A binder at this site has to satisfy acids and bases that lie close together along one helix and the loop after it, while also covering a glycine-rich turn that offers little but backbone. The target is an HTH-like domain-containing protein from Pseudomonadota, and the binder is an antibody Fv. Every structure and every effect on binding described here is a computed judgment, not a measurement.

Target: MAITTTLASIGEALEKSPRNGYVAELHLQVIKHHNALQNVTGKEFCEGLGIGTSFGTEFAKMKKIAPRLIQAGLDVDKL

Starting design, the initial lead: VH: QVQLVQSGAELKKPGSSVKVSCKASGYLFLVQAVNWVKQAPGQGLEWIGRIRIATENIHYNQDFKDKATLTVDKSTNTAYMELSSLRSEDTAVYYCARLRDRSLQDWGQGTLVTVSS VL: DIQMTQSPSTLSASVGDRVTITCKASENIDYTLSWYQQKPGKAPKLLIYGASNLQTGVPSRFSGSGSGTDFTLTISSLQPDDFATYYCGQYDYFRWTFGQGTKVEVK

Predicted complex (target, then binder):
């Protein structure tokens, strides 16, 4: 429930992405929004966003790496 | 299984307007994009535009930007399409459909709009 | 805009026939093509997404193939329920374009 705006914004970014950049955009969006997505399962993410549940693995991977990228200096507001 | 329920058939005179509704239940409808599609009698499918209810972001087919207006009511999970300045070529069945996995997975039952003098 | 061209426009077939419908895109759309079935008086129904992925509840006699610009929908053994009009559709940057449709009718 609290994540409705976050998922909607991710949906906008995915629809805006080039077709050959779709998965890359998904990765960037999960990293960008990792704080809001911390308590969201891969299944909930995929079902809410309206994407294939096989992307749950990509979701989990990007959530795992995001903290180290940010600690290393990644500015999520520029994504 | 998601159900999209559209408003009923409309009989309209040239020059008038009509507002078609598309209602679904649940959290997923708010997050996901709703697309509108026209099908004139005996014809194929023509995309009108889409709206994302939660963000209210809209994109139109250029051919419909002066004909169709997409709006939402977030409190009732309802998307609307208004057609203005109706003419006989606007006679068609109008569908709403939900985007999922870059495909239109769930479709409303359609709303027949008939424009006759 | 990307143009989608289906062939044939009309196809006459008998129960049991193998039916093949093609869809050509005016430019490379990778695998982002979907197939829809529509019966008279009914809304379209998604059959195939991502060029080859069968939607839940769709019989396995339906299959999709292709990538880039050339796509095919195949019905391996036509059933009475399969007489309908079929559309391909593609999605790019918020926009949809559809093929003109292929009507599969009784021979």
């Amino acid at each position: 429930m609290a994540i409705t705006t976050t998922l909607a914004s991710i949906g906008e970014a995915l629809e805006k992405s080039p077709r050959n950049g779709y998965v890359a955009e998904l990765h960037l969006q999960v990293i960008k929004h990792h704080n809001a997505l911390q308590n969201v399962t891969g299944k909930e993410f995929c079902e809410g966003l309206g994407i294939g549940t096989s992307f749950g693995t990509e979701f989990a991977k990007m959530k795992k790496i995001a903290p180290r990228l940010i600690q290393a200096g990644l500015d999520v507001d520029k994504l | 299984q998601v159900q999209l329920v559209q408003s009923g058939a409309e009989l309209k005179k040239p020059g008038s307007s009509v507002k078609v509704s598309c209602k679904a239940s649940g959290y997923l409808f708010l997050v996901q994009a709703v697309n509108w599609v026209k099908q004139a009698p005996g014809q194929g499918l023509e995309w009108i535009g889409r709206i994302r209810i939660a963000t209210e972001n809209i994109h139109y087919n250029q051919d419909f930007k002066d004909k169709a207006t997409l709006t939402v009511d977030k409190s009732t999970n309802t998307a609307y399409m208004e057609l203005s300045s109706l003419r006989s070529e606007d006679t068609a069945v109008y569908y709403c459909a939900r985007l999922r996995d870059r495909s239109l997975q769930d479709w409303g039952q359609g709303t027949l709009v008939t424009v006759s003098s | 805009d990307i143009q989608m061209t289906q062939s044939p426009s009309t196809l006459s077939a008998s129960v049991g026939d193998r039916v093949t419908i093609t869809c050509k895109a005016s430019e490379n759309i990778d695998y982002t093509l979907s197939w829809y079935q529509q019966k008279p008086g009914k809304a379209p129904k998604l059959l195939i997404y991502g060029a080859s992925n069968l939607q839940t509840g769709v019989p396995s006699r339906f299959s999709g193939s292709g990538s880039g610009t050339d796509f095919t929908l195949t019905i391996s053994s036509l059933q009475p329920d399969d007489f309908a009009t079929y559309y391909c559709g593609q999605y790019d940057y918020f926009r949809w374009t559809f093929g003109q449709g292929t009507k599969v009718e009784v021979k």

Numbering is sequential along each chain. Binder residues are marked VH or VL, and unmarked residues are the target's. At the start, VH CDR-H2 faces Glu12 and Glu15, the VL loops surround Arg19, and VH CDR-H1 and CDR-H3 meet the turn from Glu47 to Gly52.

VH Arg50Gly/Ala54Asp, placed in the current lead, shifts predicted binding very unfavorably. VH Arg50 in CDR-H2 salt-bridges Glu12 and Glu15, while VH Ala54 only grazes Thr4 and Ala8. The mutant has no reliable pose, plausibly because it removes a cation and adds an anion near an acidic patch.

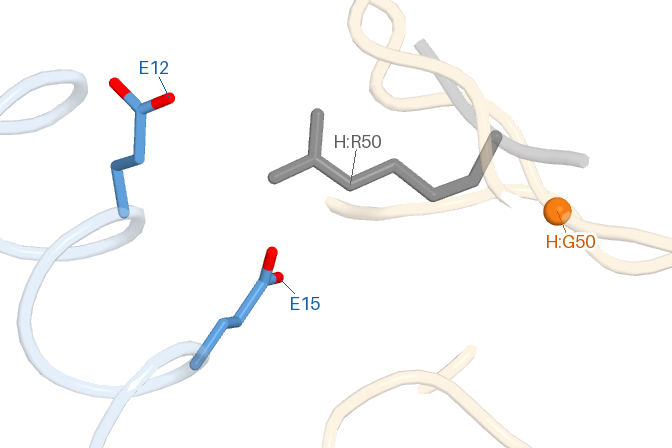
VH Arg50Gly beside Glu12 and Glu15, with the old side chain gray, the new one orange and target residues blue. Only one of the repeated predictions is pictured each time, with dashes for its possible hydrogen bonds; the discussion ignores those that don't recur across predictions.

Upon VH Asp101Asn with VL Ile29Trp, the complex is predicted to form less readily. VH Asn101 keeps the CDR-H3 backbone bonds to Gly50 and Gly52. VL Trp29 still packs on Arg19 but loses its backbone bond there, and although VL Asn28 gains one, VL Thr32 and VL Gln90 let go. The bulky indole may disturb the cradle around Arg19.

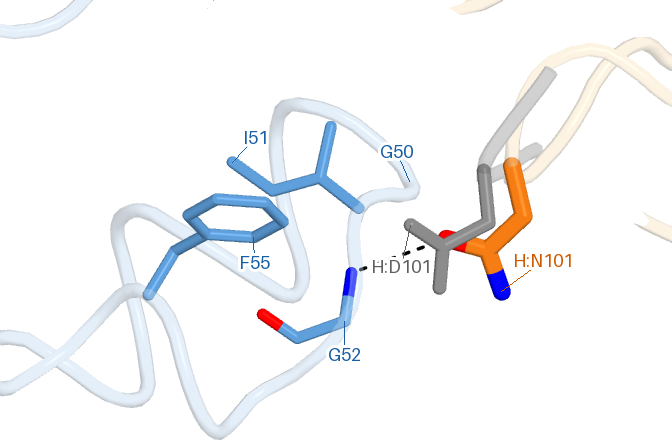
VH Asp101Asn beside Gly50, Ile51 and Gly52.

Carrying VH Val31Phe/Arg52Leu and VL Ile29Glu, the modelled complex appears far less stable than the current lead. VH Arg52 lies across Ala8 and Gly11 and pairs with both Glu12 and Glu15, which leucine cannot do. With no dependable pose, that loss cannot be separated from enlarging VH Val31 against Thr4 and Leu7 or adding a charge at VL 29.

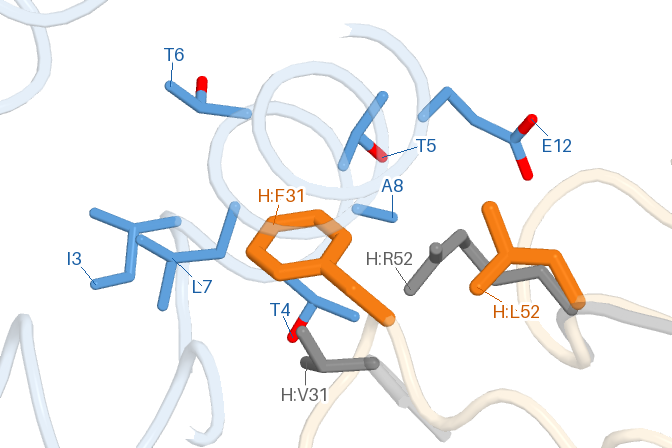
VH Val31Phe/Arg52Leu, laid onto the earlier pose, near Thr4, Leu7, Ala8 and Glu12.

VH Arg100His with VL Thr32Asp is predicted to be about indistinguishable from the current lead. Histidine packs on Gly50 as arginine does. In CDR-L1, VL Asp32 turns a hydrogen bond with Arg19 into a salt bridge, yet the pair brings no net gain and is not kept.

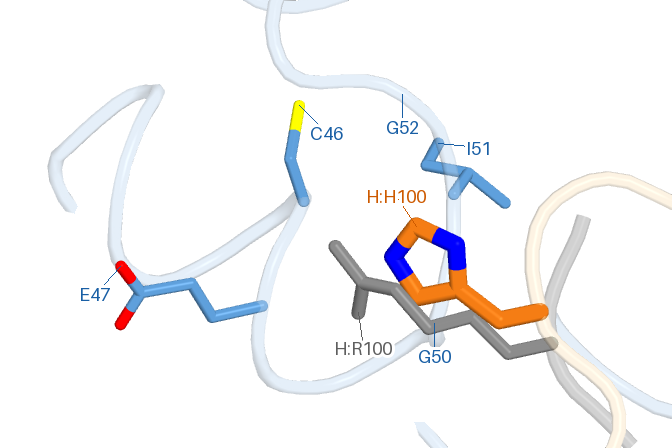
VH Arg100His beside Glu47, Gly50 and Ile51.

For VH Ala33Pro/Arg102Ser, the prediction is greatly reduced binding. VH Ala33 only brushes Glu15, and VH Arg102 rests on Tyr22. No credible pose emerges. Proline may distort CDR-H1, and serine is probably too short to reach the ring.

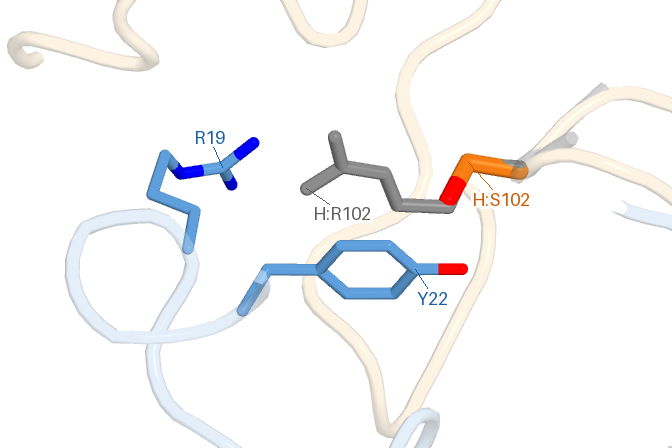
VH Arg102Ser, laid onto the earlier pose, near Arg19 and Tyr22.

Following VH Tyr27Leu/Arg52Asn/Thr55Lys, the binder is expected to bind much less tightly. VH Tyr27 has no lasting contact, whereas VH Arg52 and VH Thr55 both engage Ala8 and Glu12. The pose becomes uncertain, suggesting that a nearby lysine cannot make up for the arginine in this combination.

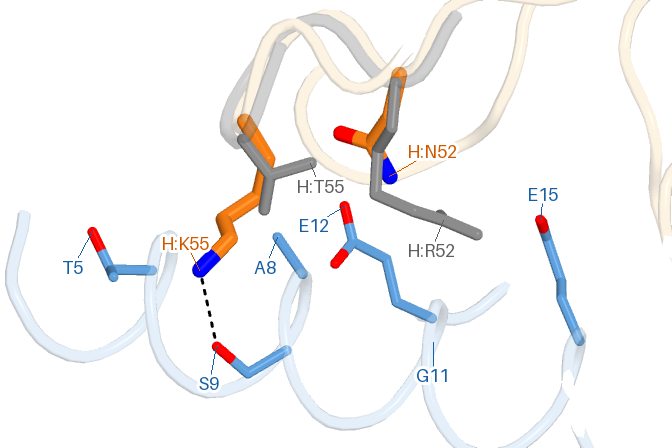
VH Arg52Asn/Thr55Lys near Ala8, Gly11, Glu12 and Glu15.

VL Asp92Glu/Phe94Tyr, placed in the current lead, shifts predicted binding favorably. In CDR-L3, VL Glu92 keeps the salt bridge to Arg19 and, perhaps through its extra methylene, also bonds to that residue's backbone. VL Tyr94 packs on Glu15 and Lys16 as phenylalanine does. Both edits are carried forward.

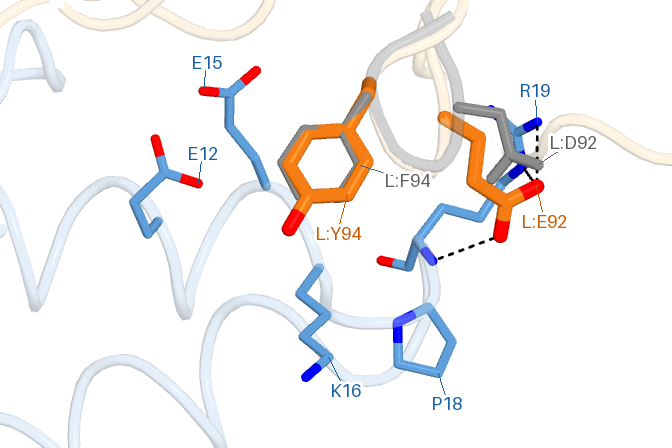
VL Asp92Glu/Phe94Tyr beside Glu15, Lys16, Pro18 and Arg19.

Upon VH Arg50Thr/Asp101Leu with VL Glu92Tyr, the complex is predicted to form far less readily. The edits remove the charges that pair with Glu12, Glu15 and Arg19, and put a hydrophobe where VH Asp101 bonds to the turn. No trustworthy pose remains to apportion the damage.

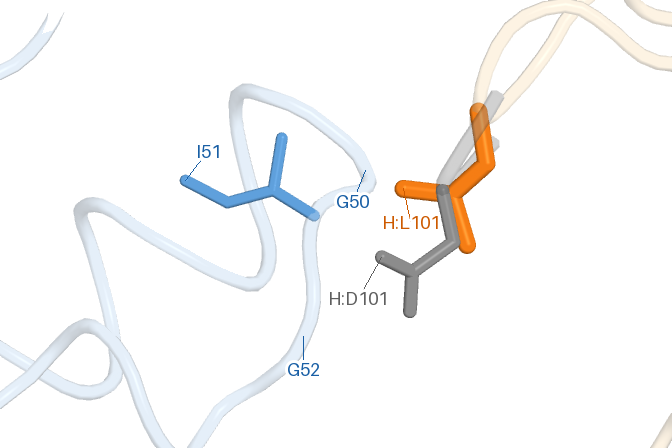
VH Asp101Leu beside Gly50, Ile51 and Gly52.

Carrying VL Thr32Asp/Tyr91Phe/Tyr93Gln, the modelled complex appears more stable than the current lead. VL Asp32 again salt-bridges Arg19, and VL Phe91 gives up a hydrogen bond to Glu15 but keeps its packing. VL Gln93 trades packing on Lys16 for a bond to its backbone and contact with Ser17 and Pro18, while VL Tyr94 gains a backbone bond to Glu15. A closer fit of CDR-L3 may outweigh the new proximity of VH Arg102 to the like-charged Arg19. This mutant becomes the current lead.

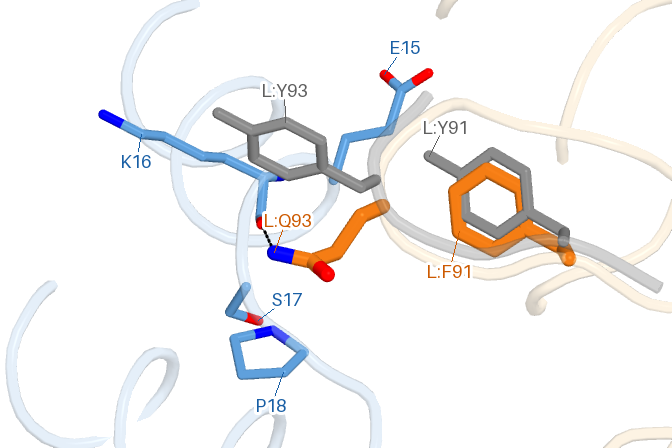
VL Tyr91Phe/Tyr93Gln beside Glu15, Lys16, Ser17 and Pro18.

VH Arg102Lys with VL Ile29Phe/Glu92Asn is predicted to be far looser than the current lead. VH Lys102 holds Tyr22 and reaches the Ser17 backbone, but VL Phe29 and VL Asn92 lose steady contact with the target. VL Gln90 and VL Phe91 also drop their bonds to Arg19, so the likely cause is the unravelling of that cradle.

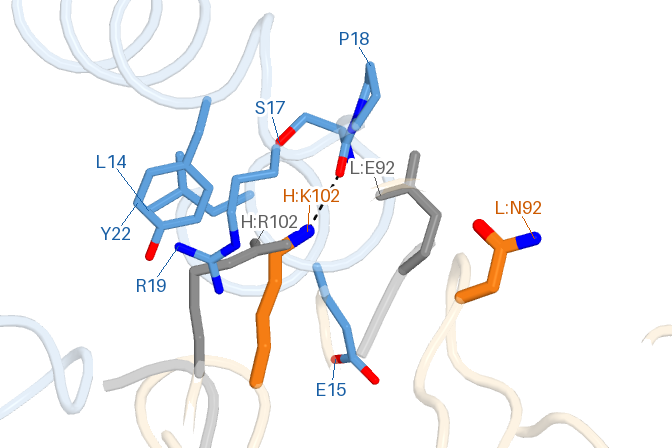
VH Arg102Lys and VL Glu92Asn near Ser17, Pro18, Arg19 and Tyr22.

For VH Leu28Ile with VL Tyr94Asn, the prediction is reduced binding. In CDR-H1, the β-branched isoleucine leaves Gly48 and only skims Glu47. VL Asn94 keeps the tyrosine's contacts, but VH Arg50 loses Glu12 and VH Arg102 loses Tyr22, hinting at a wider shift in fit.

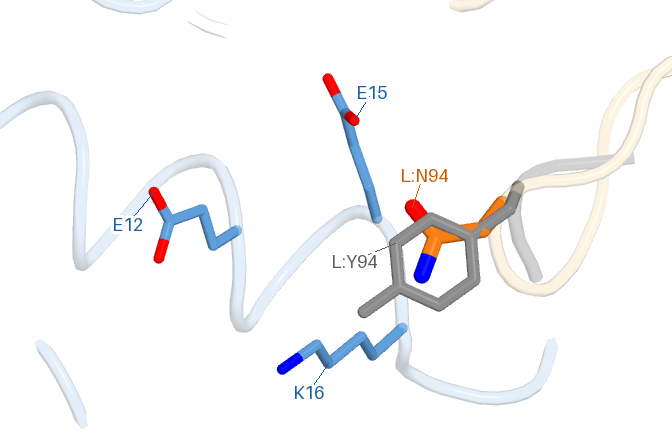
VL Tyr94Asn beside Glu12, Glu15 and Lys16.

Following VH Leu28Asn/Ile53Pro, the binder is expected to bind more tightly. VH Asn28 packs on Gly48 as leucine does, and VH 53 has no steady contact before or after. The gains lie elsewhere: VH Val31 reaches Leu49, VH Gln32 packs on Gly50 and VH Arg50 settles on Glu15. Proline might help indirectly by shaping CDR-H2. Both edits join the current lead.

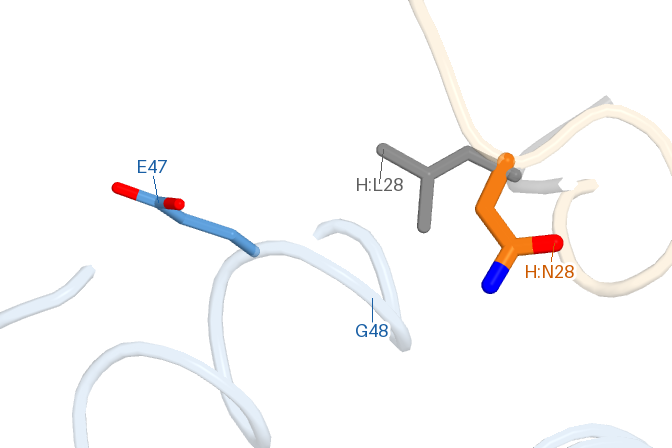
VH Leu28Asn beside Glu47 and Gly48.

VH Arg50Lys with VL Asp32Asn/Tyr94Pro, placed in the current lead, shifts predicted binding very unfavorably. Lysine pairs with Glu15 but not Glu12, which VH Arg52 also stops salt-bridging. VL Asn32 barely reaches Arg19, and VL Pro94, lacking a ring to lay on the helix or a backbone NH to donate, hardly meets Glu15. Even conservative swaps can give up charge pairs.

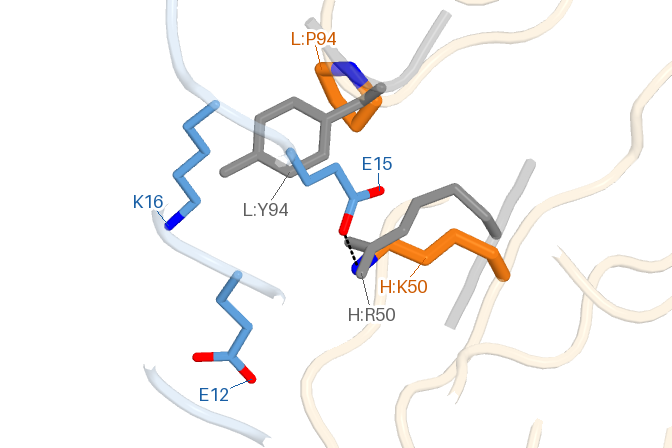
VH Arg50Lys and VL Tyr94Pro near Glu12, Glu15 and Lys16.

Upon VH Asn28Leu/Arg100Tyr, the complex is predicted to form about as readily. Packing on Gly48 and Gly50 persists, so both positions seem tolerant. Restoring leucine at no net cost hints that VH Pro53 drives the earlier gain, though the second edit clouds that inference. The current lead stays.

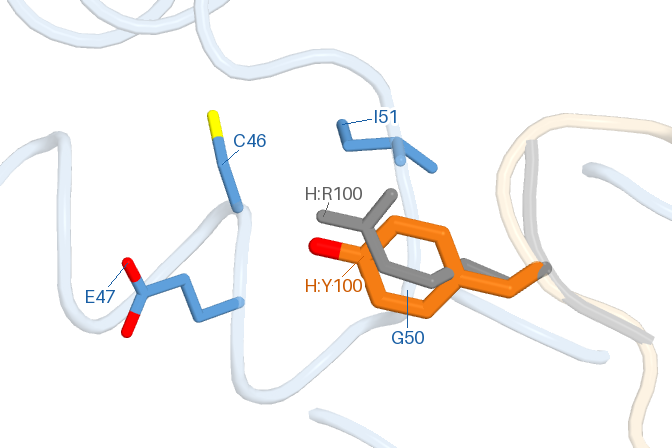
VH Arg100Tyr beside Glu47, Gly50 and Ile51.

Carrying VH Asn28Ile/Arg102Ile, the modelled complex appears less stable than the current lead. Isoleucine at VH 28 again makes only glancing contact. VH Ile102 removes the like charge near Arg19 but also loses Tyr22, so reach may matter more here than relief from repulsion.

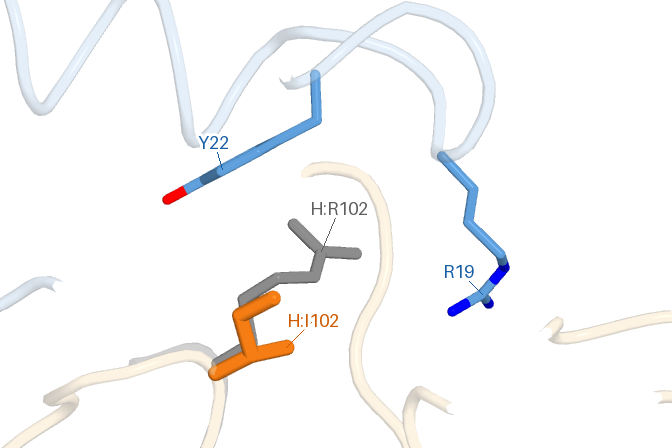
VH Arg102Ile near Arg19 and Tyr22.

VH Ala33Arg with VL Tyr94Trp is predicted to be looser than the current lead. VH Arg33 salt-bridges Glu12 and Glu15, but VH Arg50 loses Glu12 and VH Leu99 comes off Glu15, as though the newcomer merely competes for them. VL Trp94, perhaps too large, loses its hold on Glu15 and Lys16.

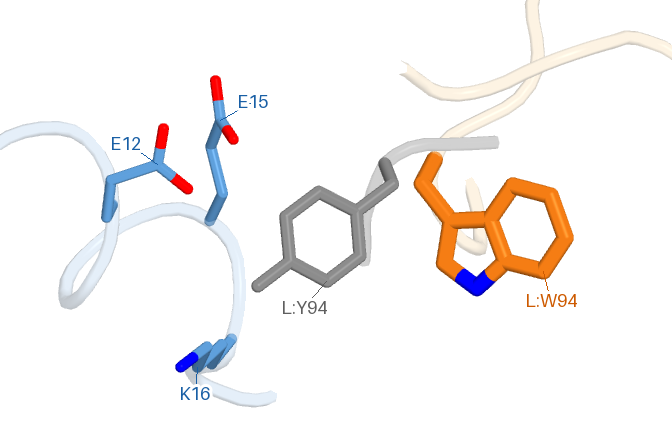
VL Tyr94Trp near Glu12, Glu15 and Lys16.

For VH Arg52Tyr/Leu99His, the prediction is greatly reduced binding. Tyrosine cannot supply the charge that pairs with Glu12 and Glu15, and histidine replaces a hydrophobe packed on Glu15. As in the other mutants lacking VH Arg52, no convincing pose is found.

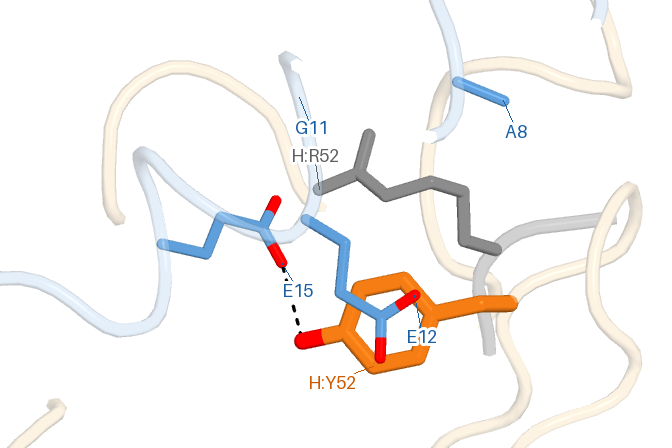
VH Arg52Tyr beside Ala8, Gly11, Glu12 and Glu15.

The best design overall carries VH Leu28Asn/Ile53Pro and VL Thr32Asp/Tyr91Phe/Asp92Glu/Tyr93Gln/Phe94Tyr. It has a confidently modelled interface and is predicted to bind far better than the starting design.

Final design: VH: QVQLVQSGAELKKPGSSVKVSCKASGYNFLVQAVNWVKQAPGQGLEWIGRIRPATENIHYNQDFKDKATLTVDKSTNTAYMELSSLRSEDTAVYYCARLRDRSLQDWGQGTLVTVSS VL: DIQMTQSPSTLSASVGDRVTITCKASENIDYDLSWYQQKPGKAPKLLIYGASNLQTGVPSRFSGSGSGTDFTLTISSLQPDDFATYYCGQFEQYRWTFGQGTKVEVK

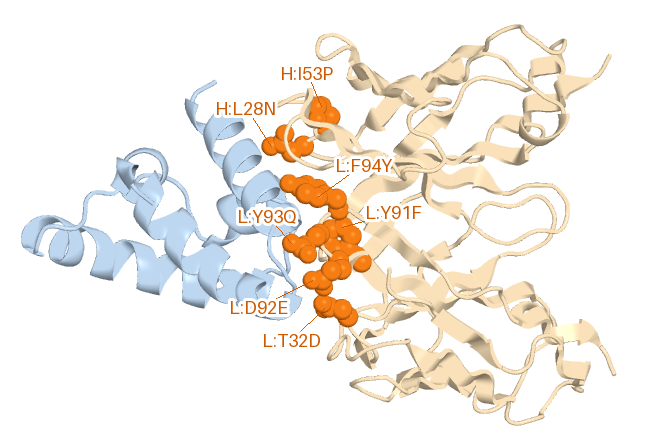
The whole final complex, with the target pale blue, the binder pale orange and side chains that differ from the start as orange spheres.

The predictions favor a binder that answers each charged patch. Glu12 and Glu15 want arginines at VH 50 and VH 52: every mutant replacing either fares far worse, though always alongside other edits. Arg19 wants acids at VL 32 and VL 92, supported by VL Ile29, VL Gln90 and the backbone of VL 91. Along Glu15 to Pro18, the favored combination is glutamine at VL 93 and a single aromatic ring at VL 94.

Tyr22 appears to need a long side chain at VH 102. The glycine-rich turn is held through its backbone by VH Gln32 and VH Asp101, with VH 100 free to vary and proline favored behind the interface at VH 53. The predictions argue against isoleucine at VH 28, large aromatics at VL 29, tryptophan or proline at VL 94, and crowding another arginine onto glutamates that already have partners.